# Reading a nanobody interface on a DUF1127 protein

The target is a DUF1127 domain-containing protein from Sulfitobacter marinus: MAYLNATTAPSLADRFNAVMSMIATRRKQARVYRATFNELSSLSNRELADLGMSRSQIRSIALETGRNAA

The starting binder is a nanobody: QVQLVETGGGLVQPGGSLRLSCTASGFISNSIFMTWYRQAPGKQRELVAVIASISGFRNYTDSVRGRFTISRDNTKNMVYLQMNSLKPEDTAVYYCNVLRGGSWGQGTQVTVSS

Modelled complex:
């Protein structure tokens, strides 16, 4: 059944869409990283402590938040 | 000045679920941190969860992580706390607040008892 075998193989369009989705995911992760970093960096040390964190944690929190956005 | 109204509390059995709502009036900022706190009788008020509106950053106290989910609808100025797998130790008055908002509402009572 040649038609069934042809329809199960990934098309060029499928491969292109996978690459585009990966690029979009990476761009979203970068946007979330920057937004998280900027929002937390705008807080005073007292405000960060009220939220259960310290200024030294901001970068790692932003990296994790961006990584999880995908 | 931000005014906050908490709703959705009630009595549930252990293992049950509740969804708390917080309506915030007097702000339209997209860059705001909204929080849920709780206070059990005879105990200090403790942070439960926080959400940042732009980044989607969320954090939780360890005792609720994996069971509670904070979320926000910026278009309606509403914040939610979905509480699943409730335990008797979750019994408290729950308050929402905003960072730099300052005012506490009346809170909403959550009671988990068999």
């Amino acid at each position: 059944m040649a038609y069934l075998n042809a329809t199960t193989a990934p098309s060029l369009a499928d491969r292109f869409n996978a690459v585009m989705s990966m690029i979009a995911t990476r761009r979203k992760q970068a946007r979330v990283y920057r937004a998280t970093f900027n929002e937390l960096s705008s807080l005073s040390n007292r405000e960060l402590a009220d939220l259960g964190m310290s200024r030294s944690q901001i970068r790692s929190i932003a990296l994790e938040t961006g990584r999880n956005a995908a | 000045q931000v005014q906050l109204v908490e709703t959705g509390g009630g009595l549930v059995q252990p293992g049950g679920s509740l969804r708390l709502s917080c309506t915030a009036s007097g702000f339209i900022s997209n860059s705001i941190f909204m929080t849920w706190y709780r206070q059990a009788p005879g105990k200090q008020r403790e942070l439960v969860a926080v959400i940042a509106s732009i980044s989607g950053f969320r954090n939780y106290t360890d005792s609720v992580r994996g069971r509670f989910t904070i979320s926000r609808d910026n278009t309606k100025n509403m914040v939610y706390l979905q509480m699943n797998s409730l335990k008797p130790e979750d019994t408290a008055v729950y308050y929402c607040n905003v960072l730099r908002g300052g005012s506490w509402g009346q809170g909403t009572q959550v009671t988990v008892s068999s």

The target's site is largely helical, with hydrophobic residues such as Leu40, Leu43, Leu51, Met53 and Ile61 beside the acidic Glu39 and Glu47. The nanobody meets it with all three CDR loops and a little framework. Numbering is sequential along each chain and follows no antibody scheme. Every structure and outcome here is a prediction, with no binding measurement behind it.

## F33V, S55L and L99F

The binder's Phe33 (CDR1) rests on target Glu39, Leu40, Leu43 and Leu51. Its Ser55 (CDR2) hydrogen-bonds to Glu39, and its Leu99 (CDR3) lies against Leu43 and Glu47. After these replacements, how well is it predicted to bind?

Probably less well than before. No reliable pose emerges, so the contacts cannot tell us which replacement is responsible.

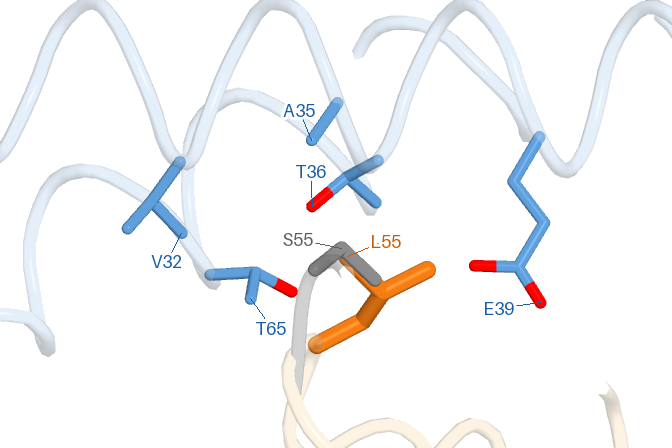
S55L near target Ala35, Thr36 and Glu39, with the old side chain gray, the new one orange and target residues blue. These views use one predicted model apiece and draw its polar contacts as dashes; the discussion ignores those that don't recur across predictions.

## G56A

The binder's Gly56, in CDR2, makes no steady target contact. Is adding a methyl group positive, negative or null for predicted affinity?

Null, most likely. Alanine only grazes target Thr65, and the binder's Ser53 gains a hydrogen bond to Glu39, apparently too little to matter. The starting design stays.

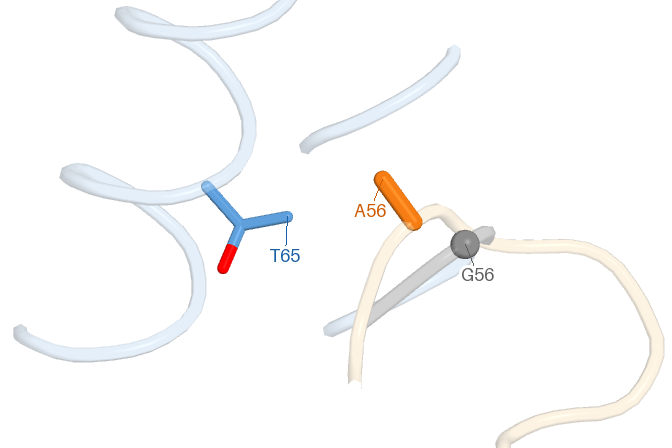
G56A beside target Thr65.

## S55T, F57Y and L99F

Alongside the binder's Ser55 and Leu99, this trial changes Phe57, a CDR2 ring lying on target Thr36, Met53 and Ile61. Should you prioritize this variant?

No, predicted binding falls. Each replacement looks modest, yet together they leave no trustworthy pose, and none can be singled out.

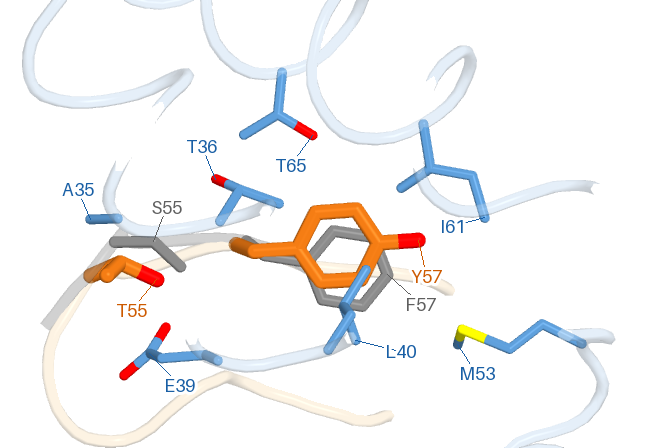
F57Y and S55T, laid onto the earlier pose, near target Thr36, Glu39, Met53 and Ile61.

## N30S

The binder's Asn30, in CDR1, has no lasting contact with the target. What does serine do to the modelled strength of the complex?

Nothing notable. Serine stays clear of the target too, which probably explains it. The replacement is not kept.

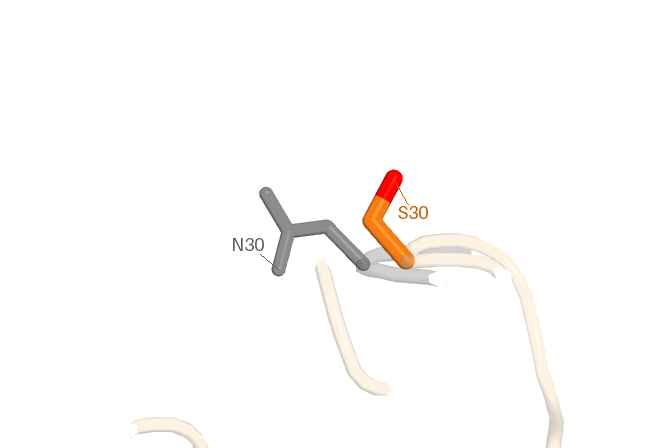
N30S, with no target residue near enough to draw.

## F57W

The binder's Phe57 covers target Thr36, Met53 and Ile61. You need a binder at least as good as the running best, so does tryptophan clear that bar?

Yes, it is predicted to surpass it. Trp57 keeps those partners and adds Leu40 and Thr65, although the binder's Phe33 lets go of Leu51. The larger ring probably buries more of this mostly hydrophobic patch. F57W is carried forward.

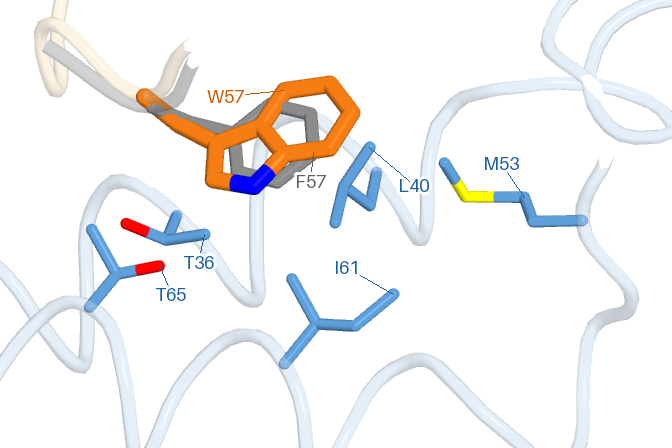
F57W against target Thr36, Leu40, Met53, Ile61 and Thr65.

## A52S

The binder's Ala52, in CDR2, just brushes target Glu39. With serine here, how well is it expected to bind?

Probably better than before, and A52S is kept. Ser52 makes no steady contact, but the pose shifts. The binder's Phe33 trades Leu43 for Thr36 and a backbone hydrogen bond to Glu39, its Tyr37 bonds to Glu47, and its Ile54 leaves Glu39. The benefit seems indirect.

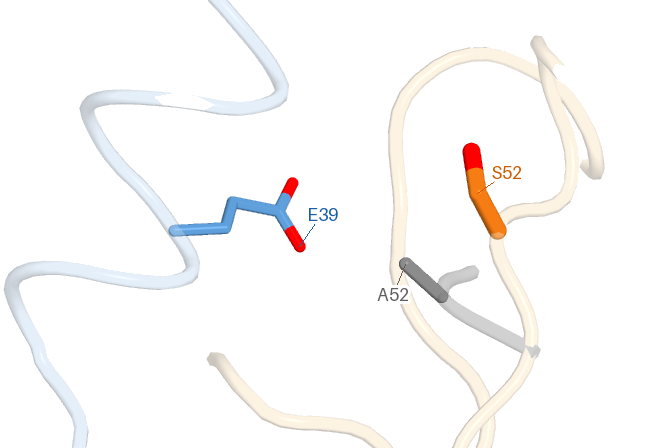
A52S near target Glu39.

## I54S

The binder's Ile54, in CDR2, now leans on target Val32. How would you rate serine for predicted affinity?

Negative, most likely, so the replacement is dropped. Serine hardly reaches Val32, suggesting that in this pose it gives up a hydrophobic contact for nothing in return.

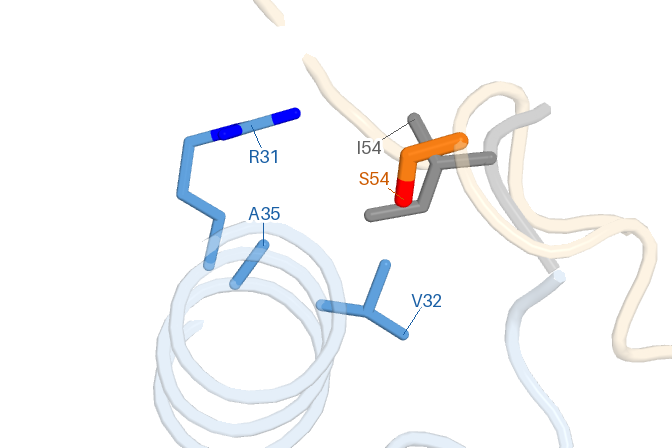
I54S near target Arg31, Val32 and Ala35.

## I54K and L99F

The binder's Ile54 still touches target Val32, while its Leu99 sits on Glu39 and Leu43. Does this pair deserve priority?

No, binding is predicted to fall. In a shifted pose, Lys54 only skims Glu39, with no salt bridge, and Phe99 moves onto Glu47, Asp50 and Leu51. The hydrogen bonds from the binder's Phe33 and Tyr37 disappear, though its Ser52 gains one to Glu39. Either replacement could be at fault.

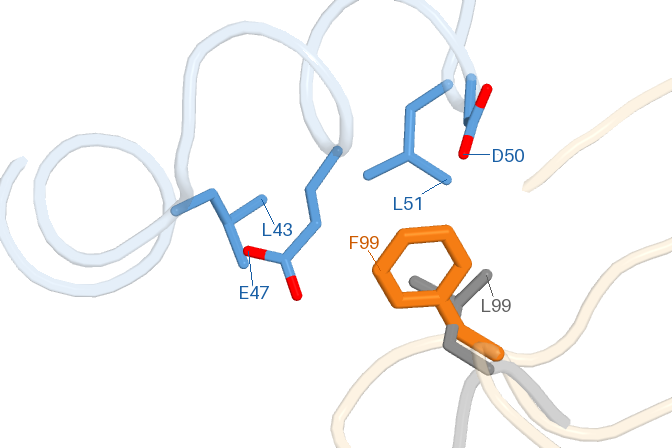
L99F near target Leu43, Glu47, Asp50 and Leu51, with the old binder laid onto the new pose.

## N59W and R100Q

The binder's Asn59 (CDR2) hydrogen-bonds to the backbone of target Leu51, and its Arg100 (CDR3) to that of Asn38. What do these replacements do to the complex?

They strengthen it in the prediction, and both are kept. Trp59 retains the bond and also packs against Leu51, while Gln100 bonds to Glu47. The pose moves, returning the binder's Phe33 to Leu43 and bonding its Ser52 to Glu39, at the cost of the Phe33 and Tyr37 hydrogen bonds. Covering Leu51 may help, but the credit cannot be divided.

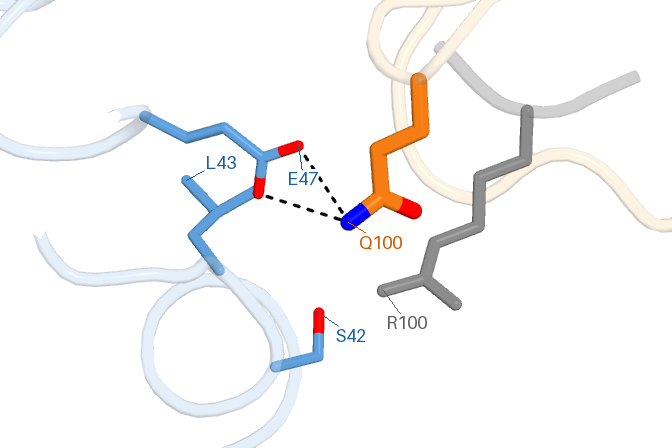
R100Q near target Ser42, Leu43 and Glu47, with the old binder laid onto the new pose.

## L99Y

The binder's Leu99 now rests on target Leu43. Does tyrosine at least equal the running best?

No, it is predicted to fall short. Tyr99 keeps Leu43 and adds packing and a hydrogen bond to Glu47's backbone, so the contacts do not explain the loss. Since every variant containing L99F also lost, an aromatic ring may fit poorly here.

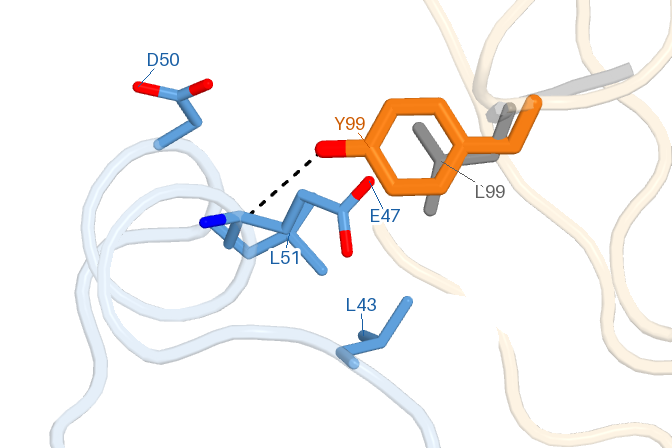
L99Y among target Leu43, Glu47, Asp50 and Leu51.

## S53R and Q100G

The binder's Ser53 (CDR2) bonds through its backbone to target Glu39, and its Gln100 bonds to Glu47. How well should the variant bind, by prediction?

Probably better than before, and both replacements stay. Arg53 keeps the backbone bond, while Gly100 loses touch with the target. The contacts show no gain, though added positive charge near an acidic site or a more flexible CDR3 might contribute.

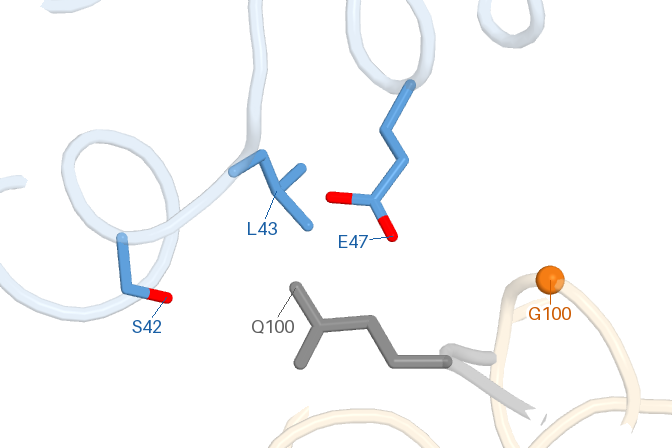
Q100G near target Ser42, Leu43 and Glu47.

## W57M

The binder's Trp57 spans target Thr36, Leu40, Leu51, Met53, Ile61 and Thr65. Is methionine positive, negative or null for computed affinity?

Null, most likely, and tryptophan stays. Met57 reaches all of these except Leu51, which the binder's Phe33 and Leu47 pick up, while some contacts with Glu39 lapse. A long, flexible side chain can apparently stand in for the ring.

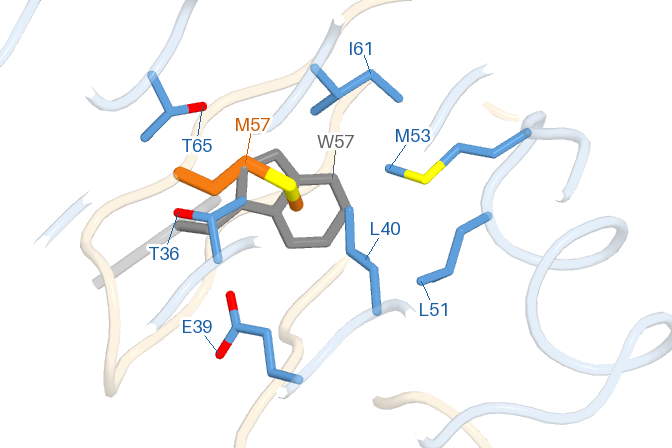
W57M among target Thr36, Leu40, Leu51, Met53, Ile61 and Thr65.

## G56A and G101N

Neither Gly56 nor the CDR3 residue Gly101 of the binder holds a steady target contact. Would you prioritize replacing both?

No, predicted binding falls sharply. Ala56 grazes target Val32, Thr36 and Thr65, Asn101 finds no partner, and the binder's Ile54 slips off Glu39. G56A was harmless earlier, so CDR3 may need glycine's backbone freedom at 101, but G101N is never tested alone.

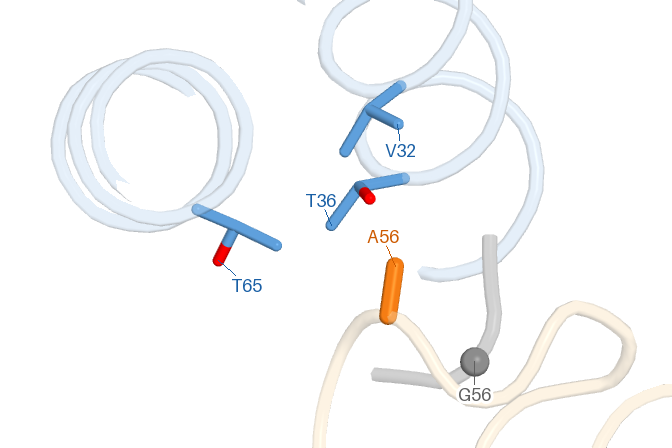
G56A near target Val32, Thr36 and Thr65.

## I32N, I54S and G56A

The binder's Ile32 (CDR1) lies against target Glu39. Its Ile54 now touches Ala35 and Glu39, with a backbone bond to the latter, and Gly56 remains free. What happens to the modelled strength of the complex?

It is predicted to rise, and all three are kept. Ser54 bonds to Glu39 through both backbone and side chain, Asn32 loses contact, and Ala56 lightly brushes the target. The binder's Val50 gains Leu51 and Leu99 gains Glu47, while Ser55 leaves Ala35 and Thr36.

I54S lost earlier, when that position faced Val32. Facing a carboxylate plausibly gives its hydroxyl a use, though this trial does not isolate it.

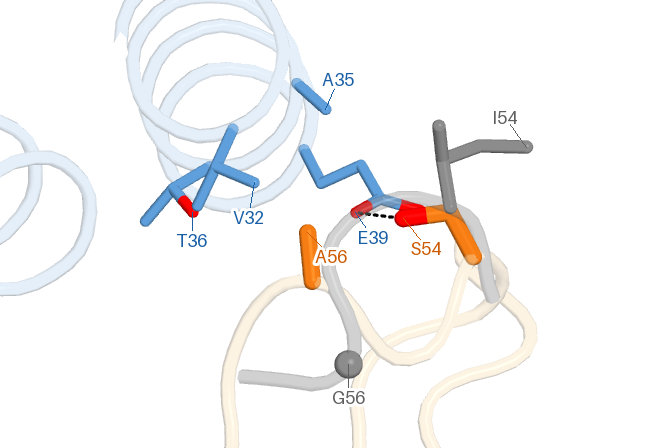
I54S and G56A near target Val32, Ala35, Thr36 and Glu39.

## S31G and W57I

The binder's Ser31 (CDR1) barely meets target Ser42, Leu43 and Glu47, while Trp57 covers the patch from Thr36 to Thr65. Does this variant hold its own against the running best?

No, it is predicted to fall far short. Gly31 makes no steady contact, and Ile57 keeps only Thr36 and Leu40. The binder's Trp59 gains Leu51 as Leu99 loses it. Isoleucine's short reach is the likelier cause, though S31G may contribute.

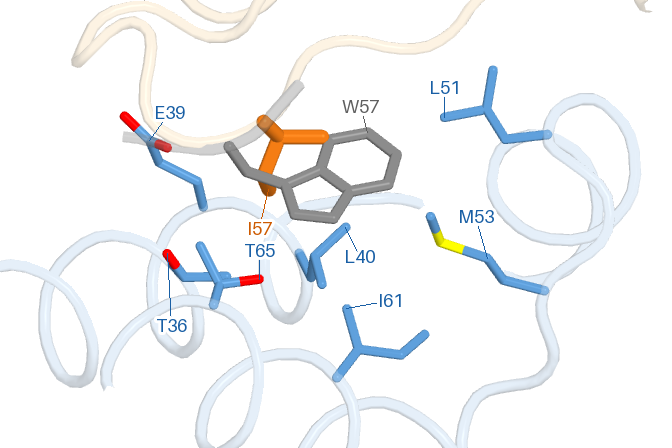
W57I near target Thr36, Leu40, Leu51, Met53, Ile61 and Thr65.

## W57L

This time the binder's Trp57, on that same patch, changes alone. How well is the leucine variant predicted to bind?

Probably far less well than before. Like isoleucine, Leu57 holds target Thr36 and Leu40 but abandons Leu51, Met53, Ile61 and Thr65. Set beside methionine, this suggests that reach matters as well as hydrophobicity.

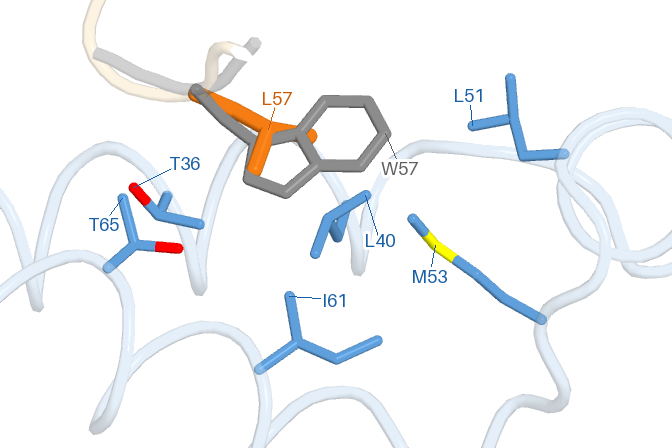
W57L near target Thr36, Leu40, Leu51, Met53, Ile61 and Thr65.

## What this target wants from a binder

The overall best carries I32N, A52S, S53R, I54S, G56A, F57W, N59W and R100G. It is predicted to bind far better than the start, with a confidently modelled interface.

Its sequence is: QVQLVETGGGLVQPGGSLRLSCTASGFISNSNFMTWYRQAPGKQRELVAVISRSSAWRWYTDSVRGRFTISRDNTKNMVYLQMNSLKPEDTAVYYCNVLGGGSWGQGTQVTVSS

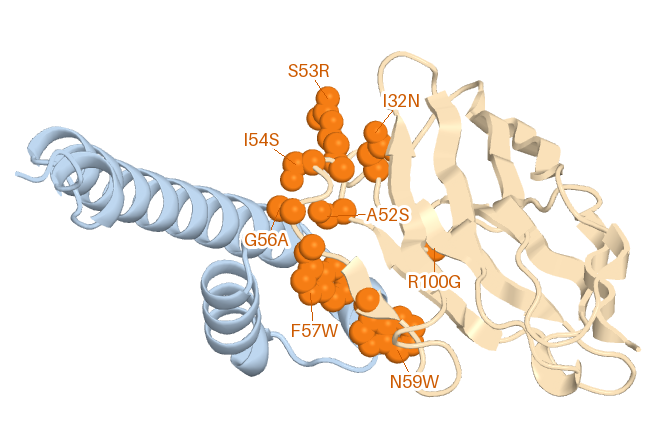
The final complex, with the target pale blue, the binder pale orange and side chains that differ from the start as orange spheres.

The predictions favor a large or long hydrophobic side chain at binder position 57, reaching target Met53, Ile61 and Thr65. Tryptophan serves, and methionine does about as well. Around it, the binder's Phe33 covers target Leu40 and Leu43, Val50 meets Leu51, and Leu99 lies across Leu43, Glu47 and Leu51.

They also favor hydrogen-bond donors around target Glu39, supplied by the binder's Ser52 and Ser54 and the backbone at 53 and 54. Serine at 54 appears useful only when the pose brings it to that carboxylate. Position 100 needs no side chain, despite starting as an arginine paired with target Glu47.

The predictions argue against shorter branched residues at binder position 57, against aromatic rings at 99 and, more tentatively, against replacing Gly101.